Engineer: The target is 2-amino-4-hydroxy-6-hydroxymethyldihydropteridine diphosphokinase from Hornefia.

Target sequence: MPSAEKKQPAPAGTAAAKQPATVAIIALGSNMGDREMYLRRAWEEIEGRAGHITKASSIMETEAYGYTDQDNFLNMVLEIETGLSPHRLLAELLTIEAELGRVRTIHWGPRTIDLDIIYYGDQIIDDDDLRVPHPDLHNREFVLRPIAEIEPEWYDPKRQKTVGQMLDELI

Starting minibinder sequence: SEAVKELQKRFEEYKAGGKDVEELKELLEEIKEVVKDDKVLAMNIELAIMSINKEPPNQELAANALSSVLKKAQ

Structure prediction before any mutation:
């Protein structure tokens, strides 16, 4: 469960695209409907609204929790350069999820698309709306493994370890 | 498969040579046919093709995706 629940989208003007870029890591997951289409649509929307995609992990298939008759999750991560602030980035990702039809009424249920900010540069953010780095990241192989594929040396400022180290400790 | 082995050899030549975008596009189209029955691998290739067809092409991202698919297809 992401620690941040969106309250509202806050569309930005184009002026935000002129700020110095920050490198962020976004996790994408889908286990309902046409999972491949949802990942593709999310990729396109992120590139158009959130930032320039600079790296992408392979798509990894993992078993779903809670419902025995749903598809496995398809998981991947994207590395982006973004001019958006962390909360503006969150707002855009929440808007993309809503437009792709995410259902939020089942805690362990199927998800058309799930988009989370895992890292935003080297910042530690801990407020009511957003927690970055993700507070449970060190226990989540389905996020650590795709990040380690593209950025094994990425330094987690909260845990003072690289992503590769956290993955090694978990497996 | 014999097709994956040939594509891997050509990819090594791409990496050792001038890293020609058109050669990478050809490799992506050929591996796409080889992995078409594996939905996950096919989608990875489709995303790589999307990325290399952008202006400017994201050649590094597409090459990384191809590398990953070749390893998994062997």
């Amino acid at each position: 469960m992401p620690s941040a629940e969106k309250k509202q989208p806050a569309p930005a003007g184009t002026a935000a695209a002129k700020q110095p870029a920050t490198v962020a890591i976004i996790a994408l997951g889908s286990n309902m409907g046409d999972r491949e289409m949802y990942l593709r649509r999310a990729w396109e929307e992120i590139e158009g609204r959130a930032g320039h995609i600079t790296k992408a992990s392979s798509i990894m298939e993992t078993e779903a929790y809670g419902y025995t008759d749903q598809d496995n999750f398809l998981n991947m991560v994207l590395e982006i350069e973004t001019g958006l602030s962390p909360h503006r980035l969150l707002a855009e990702l929440l808007t993309i999820e809503a437009e792709l039809g995410r259902v939020r009424t089942i805690h362990w249920g199927p998800r058309t698309i799930d988009l989370d900010i895992i890292y935003y540069g080297d910042q530690i953010i801990d407020d009511d709306d957003l927690r970055v780095p993700h507070p449970d990241l060190h226990n989540r192989e389905f996020v650590l493994r795709p990040i380690a594929e593209i950025e094994p040396e990425w330094y987690d400022p909260k845990r003072q370890k690289t992503v590769g180290q956290m993955l090694d400790e978990l497996i | 498969s014999e097709a994956v082995k040939e594509l891997q050899k050509r990819f090594e030549e791409y990496k050792a040579g001038g890293k020609d975008v058109e050669e990478l596009k050809e490799l992506l189209e050929e591996i796409k046919e080889v992995v078409k029955d594996d939905k996950v691998l096919a989608m990875n290739i489709e995303l790589a093709i999307m990325s290399i067809n952008k202006e400017p092409p994201n050649q590094e991202l597409a090459a990384n995706a191809l590398s990953s698919v070749l390893k998994k297809a062997q």

Analyst: All structures and binding effects discussed here are computed predictions, not measurements.

Engineer: The first candidate changes the binder's methionine 43 to leucine, in helix 3. What happens?

Analyst: The modelled interaction gets much stronger. Met43 rests against the target's Glu36 and Ile59, and leucine keeps both while adding Leu39 and Arg40. Its branched, nonpolar side chain probably fills this patch more snugly.

Elsewhere, binder Glu46 gains a salt bridge to target Arg40, binder Lys39 meets target Glu36, and binder Asn58 hydrogen-bonds to the backbone of target Thr54, although some contacts with target Ser58 and Ile59 disappear. This candidate becomes the reference.

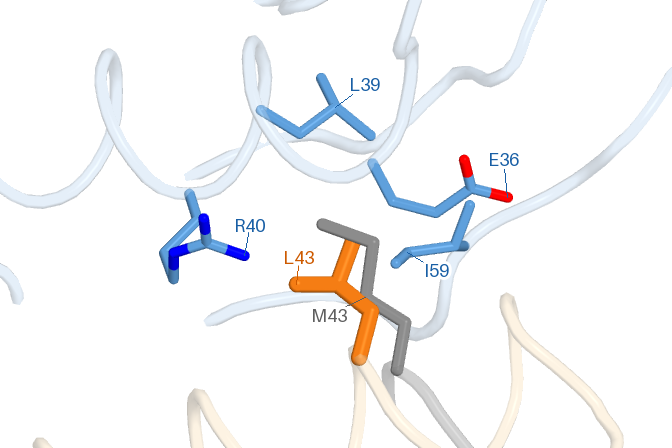
Methionine 43 to leucine, with the old side chain gray, the new one orange, and target Glu36, Leu39, Arg40 and Ile59 blue. Only one of the repeated predictions is pictured each time, with dashes for its possible hydrogen bonds; some don't hold up in repeat predictions, and the text doesn't count them.

Engineer: What about serine 51 to alanine, further along that helix?

Analyst: It is strongly disfavored by the calculation, so serine stays. Either residue only grazes the target's Trp43, and the contacts do not explain why removing the hydroxyl costs so much.

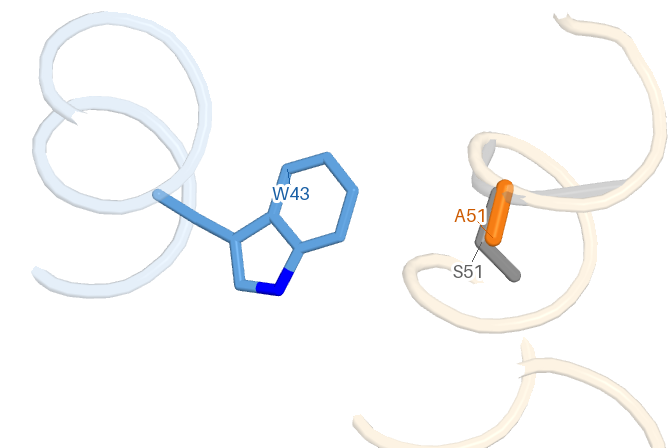
Serine 51 to alanine beside target Trp43.

Engineer: And leucine 47 to tryptophan, also in helix 3?

Analyst: Predicted affinity is far lower. Leu47 nestles against the target's Arg40, Trp43 and Met76, whereas the tryptophan candidate cannot be placed reliably. The double ring may be too bulky for that space, and the reference keeps leucine.

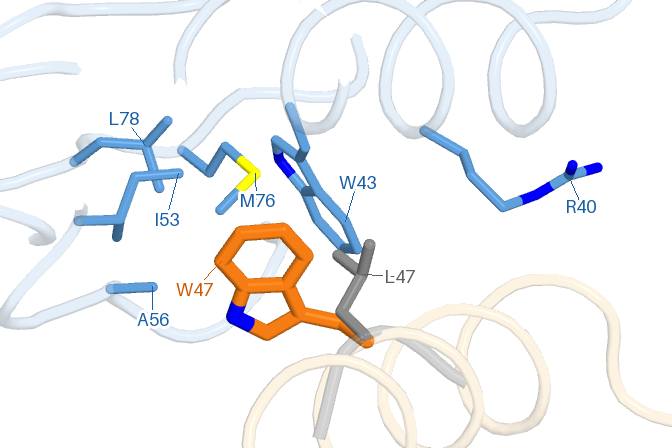
Leucine 47 to tryptophan among target residues including Arg40, Trp43 and Met76.

Engineer: How does lysine 54 to histidine fare, in the loop after helix 3?

Analyst: Predicted affinity is essentially unchanged. Lysine lies against the target's Glu47, and histidine keeps that contact while adding a hydrogen bond to it. The bond brings no evident benefit, so Lys54 remains.

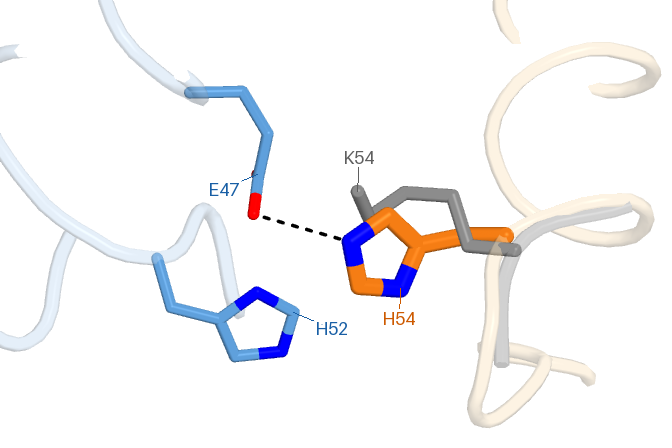
Lysine 54 to histidine near target Glu47 and His52.

Engineer: Back in helix 3, what does lysine 39 to threonine do?

Analyst: The modelled interaction gets weaker. Lysine lies along the target's Glu36, while threonine forms a hydrogen bond to it instead. That bond apparently fails to replace the packing of a long, positive side chain beside an acidic one. Lysine is retained.

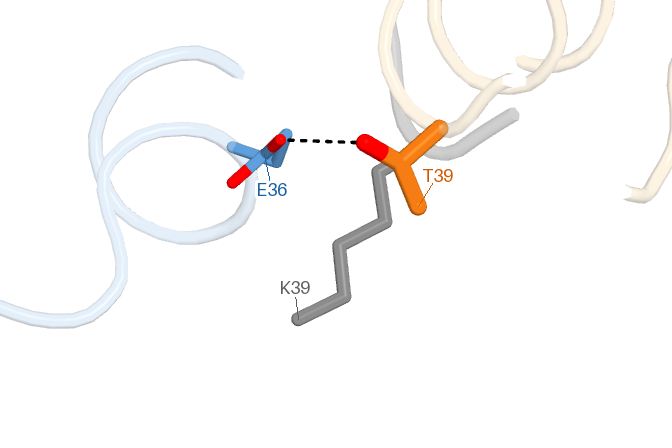
Lysine 39 to threonine next to target Glu36.

Engineer: What comes of changing asparagine 44 to glutamine, in the same helix?

Analyst: The calculation favors it. Both amides touch the target's Ile59 and hydrogen-bond to its backbone, but glutamine also reaches target Ser58. Its extra methylene may let it settle more comfortably along this loop. Binder Lys72 also gains a hydrogen bond to the Ile59 backbone, while binder Leu47 loses contact with target Met76. The reference now carries Leu43 and Gln44.

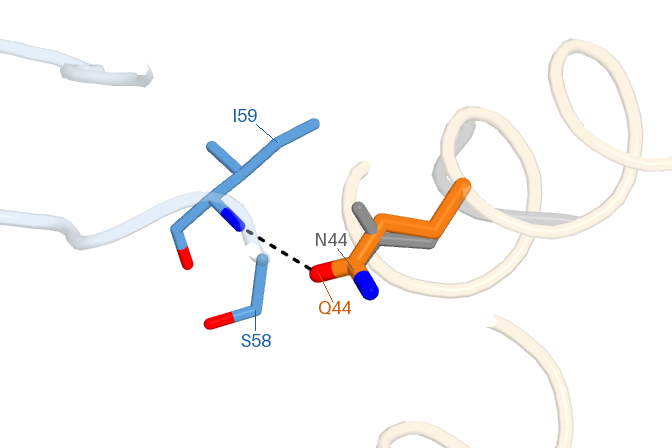
Asparagine 44 to glutamine alongside target Ser58 and Ile59.

Engineer: In helix 4, how about leucine 61 to arginine?

Analyst: This is heavily disfavored by the calculation and is set aside. Leu61 sits against the target's Trp43, Lys55 and Ala56, but with arginine no dependable bound arrangement emerges. A long, charged side chain plausibly suits this largely nonpolar contact poorly, especially beside a lysine.

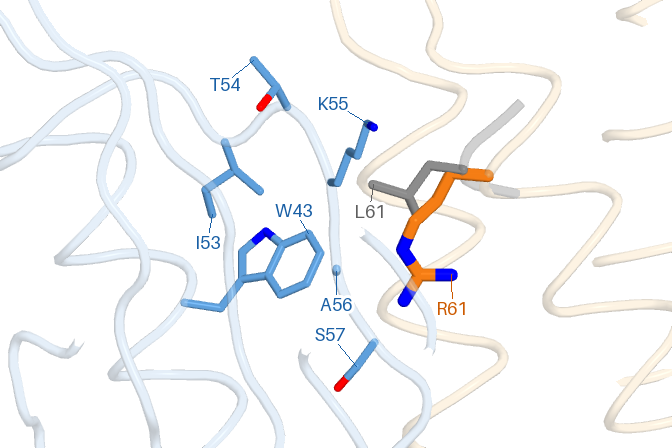
Leucine 61 to arginine with target Trp43 and the stretch from Ile53 to Ser57.

Engineer: What is the effect of valine 40 to alanine, in helix 3?

Analyst: Predicted affinity is lower. Valine touches the target's Ile59 and Leu74, while alanine reaches only Ile59. Trimming the side chain probably leaves this hydrophobic patch less well covered, so Val40 stays.

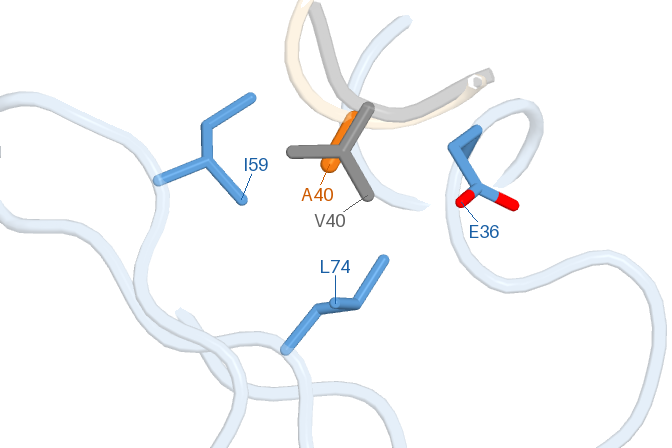
Valine 40 to alanine near target Glu36, Ile59 and Leu74.

Engineer: And lysine 39 to arginine?

Analyst: The modelled interaction gets much weaker, and lysine stays. Lys39 contacts the target's Glu36, but the arginine candidate's placement is too uncertain to say what replaces that contact. Since arginine is also positive, charge alone seems insufficient here.

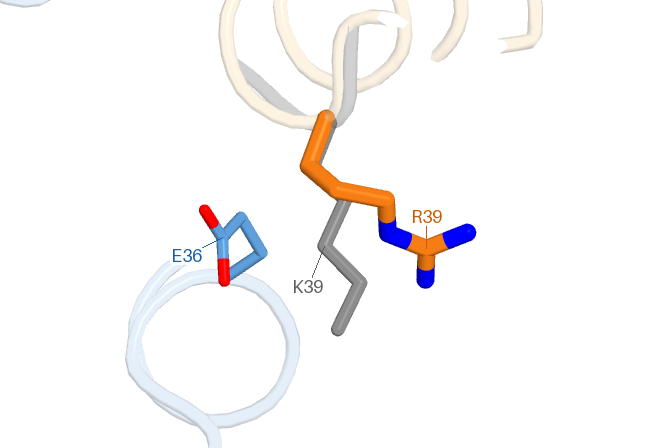
Lysine 39 to arginine by target Glu36, with the candidate laid onto the reference's pose.

Engineer: Returning to the loop, what about lysine 54 to arginine?

Analyst: The calculation has no real preference. In the current reference, Lys54 both touches the target's Glu47 and forms a salt bridge with it. Arginine preserves these and adds packing and a hydrogen bond with target His52. The additions make no clear difference, and the substitution is not kept.

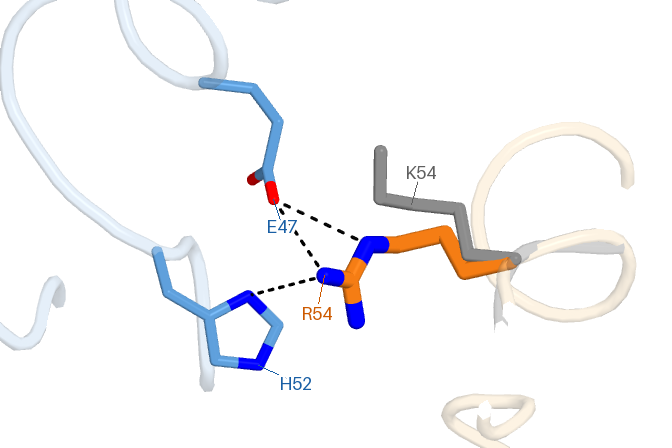
Lysine 54 to arginine with target Glu47 and His52.

Engineer: What if the substitution is lysine 54 to glutamate?

Analyst: Predicted affinity again stays about level. The salt bridge is gone, and a negative charge now sits near the target's negative Glu47. With histidine, arginine and glutamate all tolerated, this position probably contributes little, perhaps because water screens the charges. The reference is unchanged.

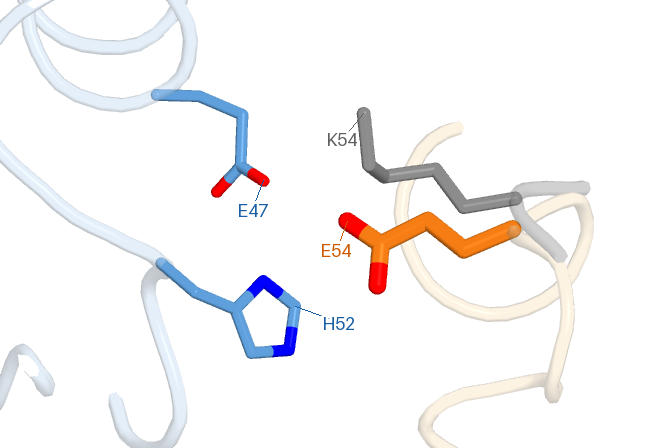
Lysine 54 to glutamate beside target Glu47 and His52.

Engineer: How does leucine 61 to tryptophan compare with the reference?

Analyst: Its predicted affinity is much lower. Tryptophan still meets the target's Trp43, Lys55 and Ala56, and even adds a hydrogen bond to the Ala56 backbone. Those contacts do not account for the loss, though accommodating the large ring may strain the fit. Leucine stays.

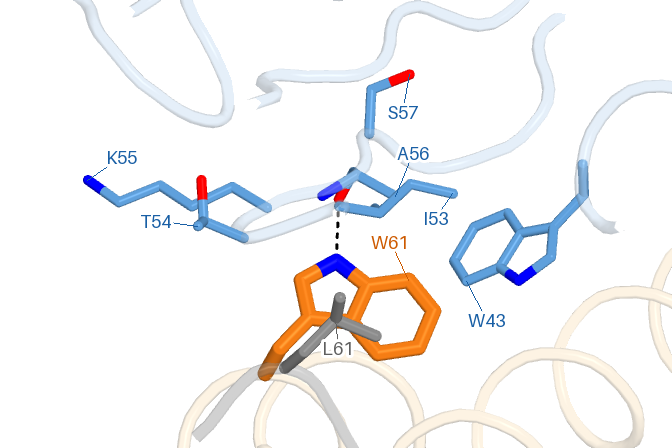
Leucine 61 to tryptophan among target residues including Trp43, Lys55 and Ala56.

Engineer: What happens with glutamine 44 to aspartate?

Analyst: The calculation strongly disfavors it, so Gln44 is kept. Aspartate retains the contacts with target Ser58 and Ile59, including a backbone hydrogen bond. However, binder Lys72 loses its bond to the Ile59 backbone, and binder Leu43 parts from target Arg40.

New contacts from binder Leu47 to target Met76 and from binder Met50 to target Arg40 evidently do not compensate. Aspartate is short like asparagine and also charged, so the cost of shedding its surrounding water may compound a poorer reach.

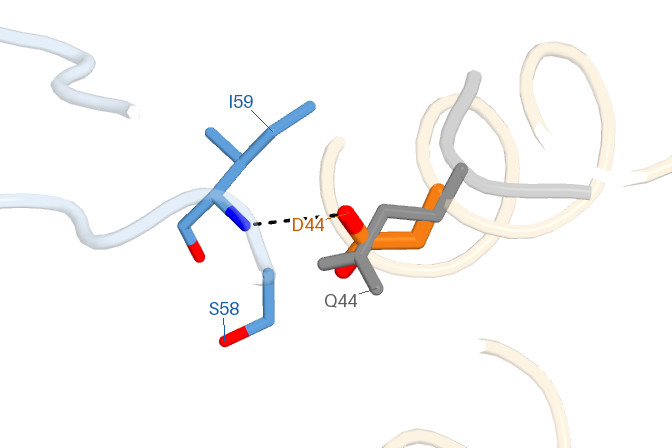
Glutamine 44 to aspartate next to target Ser58 and Ile59.

Engineer: And leucine 61 to histidine?

Analyst: The modelled interaction gets weaker. Histidine holds on to the target's Trp43 and Ala56 but loses Lys55. Although binder Leu47 regains target Met76 and binder Ser68 hydrogen-bonds to target Ser58, the flat, polar ring seems a poorer match than leucine, which remains.

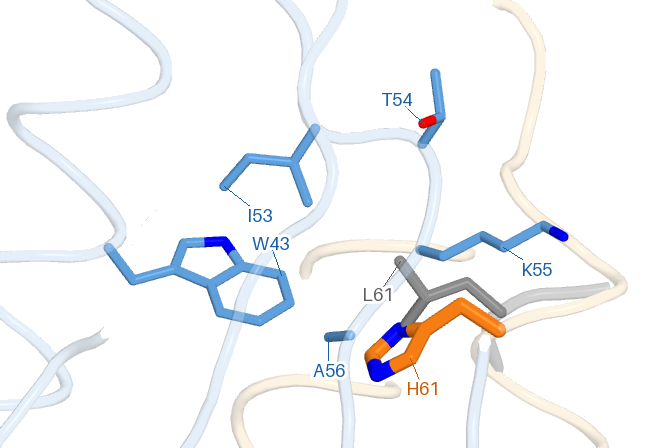
Leucine 61 to histidine with target Trp43 and the strand from Ile53 to Ala56.

Engineer: In helix 3, what does leucine 47 to isoleucine give?

Analyst: A far lower predicted affinity. Leu47 in this reference touches the target's Arg40 and Trp43, and isoleucine trades Arg40 for Met76. Target Trp43 also gains contact with binder Met50 while losing binder Leu61. Branching closer to the backbone may disturb the packing around that ring. Taken with the tryptophan result at position 47, this suggests that shape matters as well as hydrophobicity, and leucine is retained.

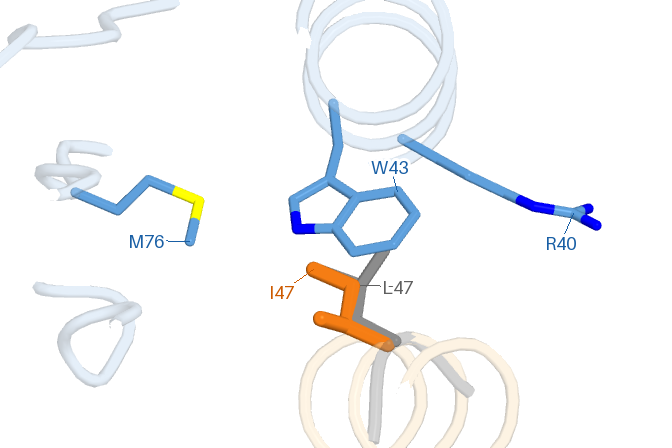
Leucine 47 to isoleucine near target Arg40, Trp43 and Met76.

Engineer: How does leucine 61 to glutamine turn out?

Analyst: It is disfavored by the calculation and is not adopted. Glutamine keeps the target's Lys55 and Ala56 and hydrogen-bonds to the Ala56 backbone, but no longer touches Trp43. The site appears to prefer a medium-sized nonpolar residue, since polar glutamine and histidine fall short and the larger arginine and tryptophan fall further.

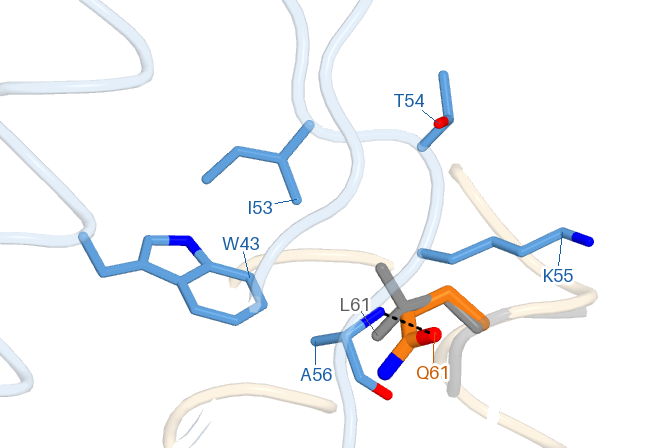
Leucine 61 to glutamine beside target residues including Trp43, Lys55 and Ala56.

Engineer: Which design is best overall?

Analyst: The one combining methionine 43 to leucine with asparagine 44 to glutamine. Its predicted affinity is far higher than the starting design's, and its interface is modelled with confidence.

Final sequence: SEAVKELQKRFEEYKAGGKDVEELKELLEEIKEVVKDDKVLALQIELAIMSINKEPPNQELAANALSSVLKKAQ

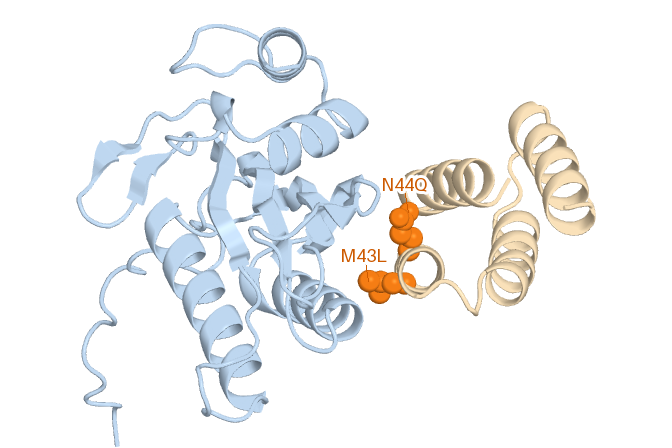
The whole final complex, with the target pale blue, the binder pale orange, and the substituted Leu43 and Gln44 side chains as orange spheres.

Engineer: So what does this target want from a binder?

Analyst: The predictions favor closely fitting aliphatic side chains on binder helices 3 and 4. Val40 covers target Ile59 and Leu74, and Leu43 fits among target Glu36, Leu39, Arg40 and Ile59. Binder Leu47 and Leu61 both rest against target Trp43.

Around that core, they favor a long, neutral amide at binder position 44, bonding to the backbone of target Ile59, and lysine at position 39 beside target Glu36. Binder Ser51 is preferred to alanine for reasons that remain unclear. The salt bridge from binder Glu46 and the hydrogen bonds from binder Asn58 and Lys72 to the target's backbone belong to the modelled interface, though no substitution tests them directly. Binder position 54 tolerates either charge.

The calculations argue against bulky replacements at binder positions 47 and 61, branching near the backbone at 47, polar residues at 61, a smaller side chain at 40, aspartate at 44, and threonine or arginine at 39. They also favor preserving snug packing over trading it for an extra hydrogen bond.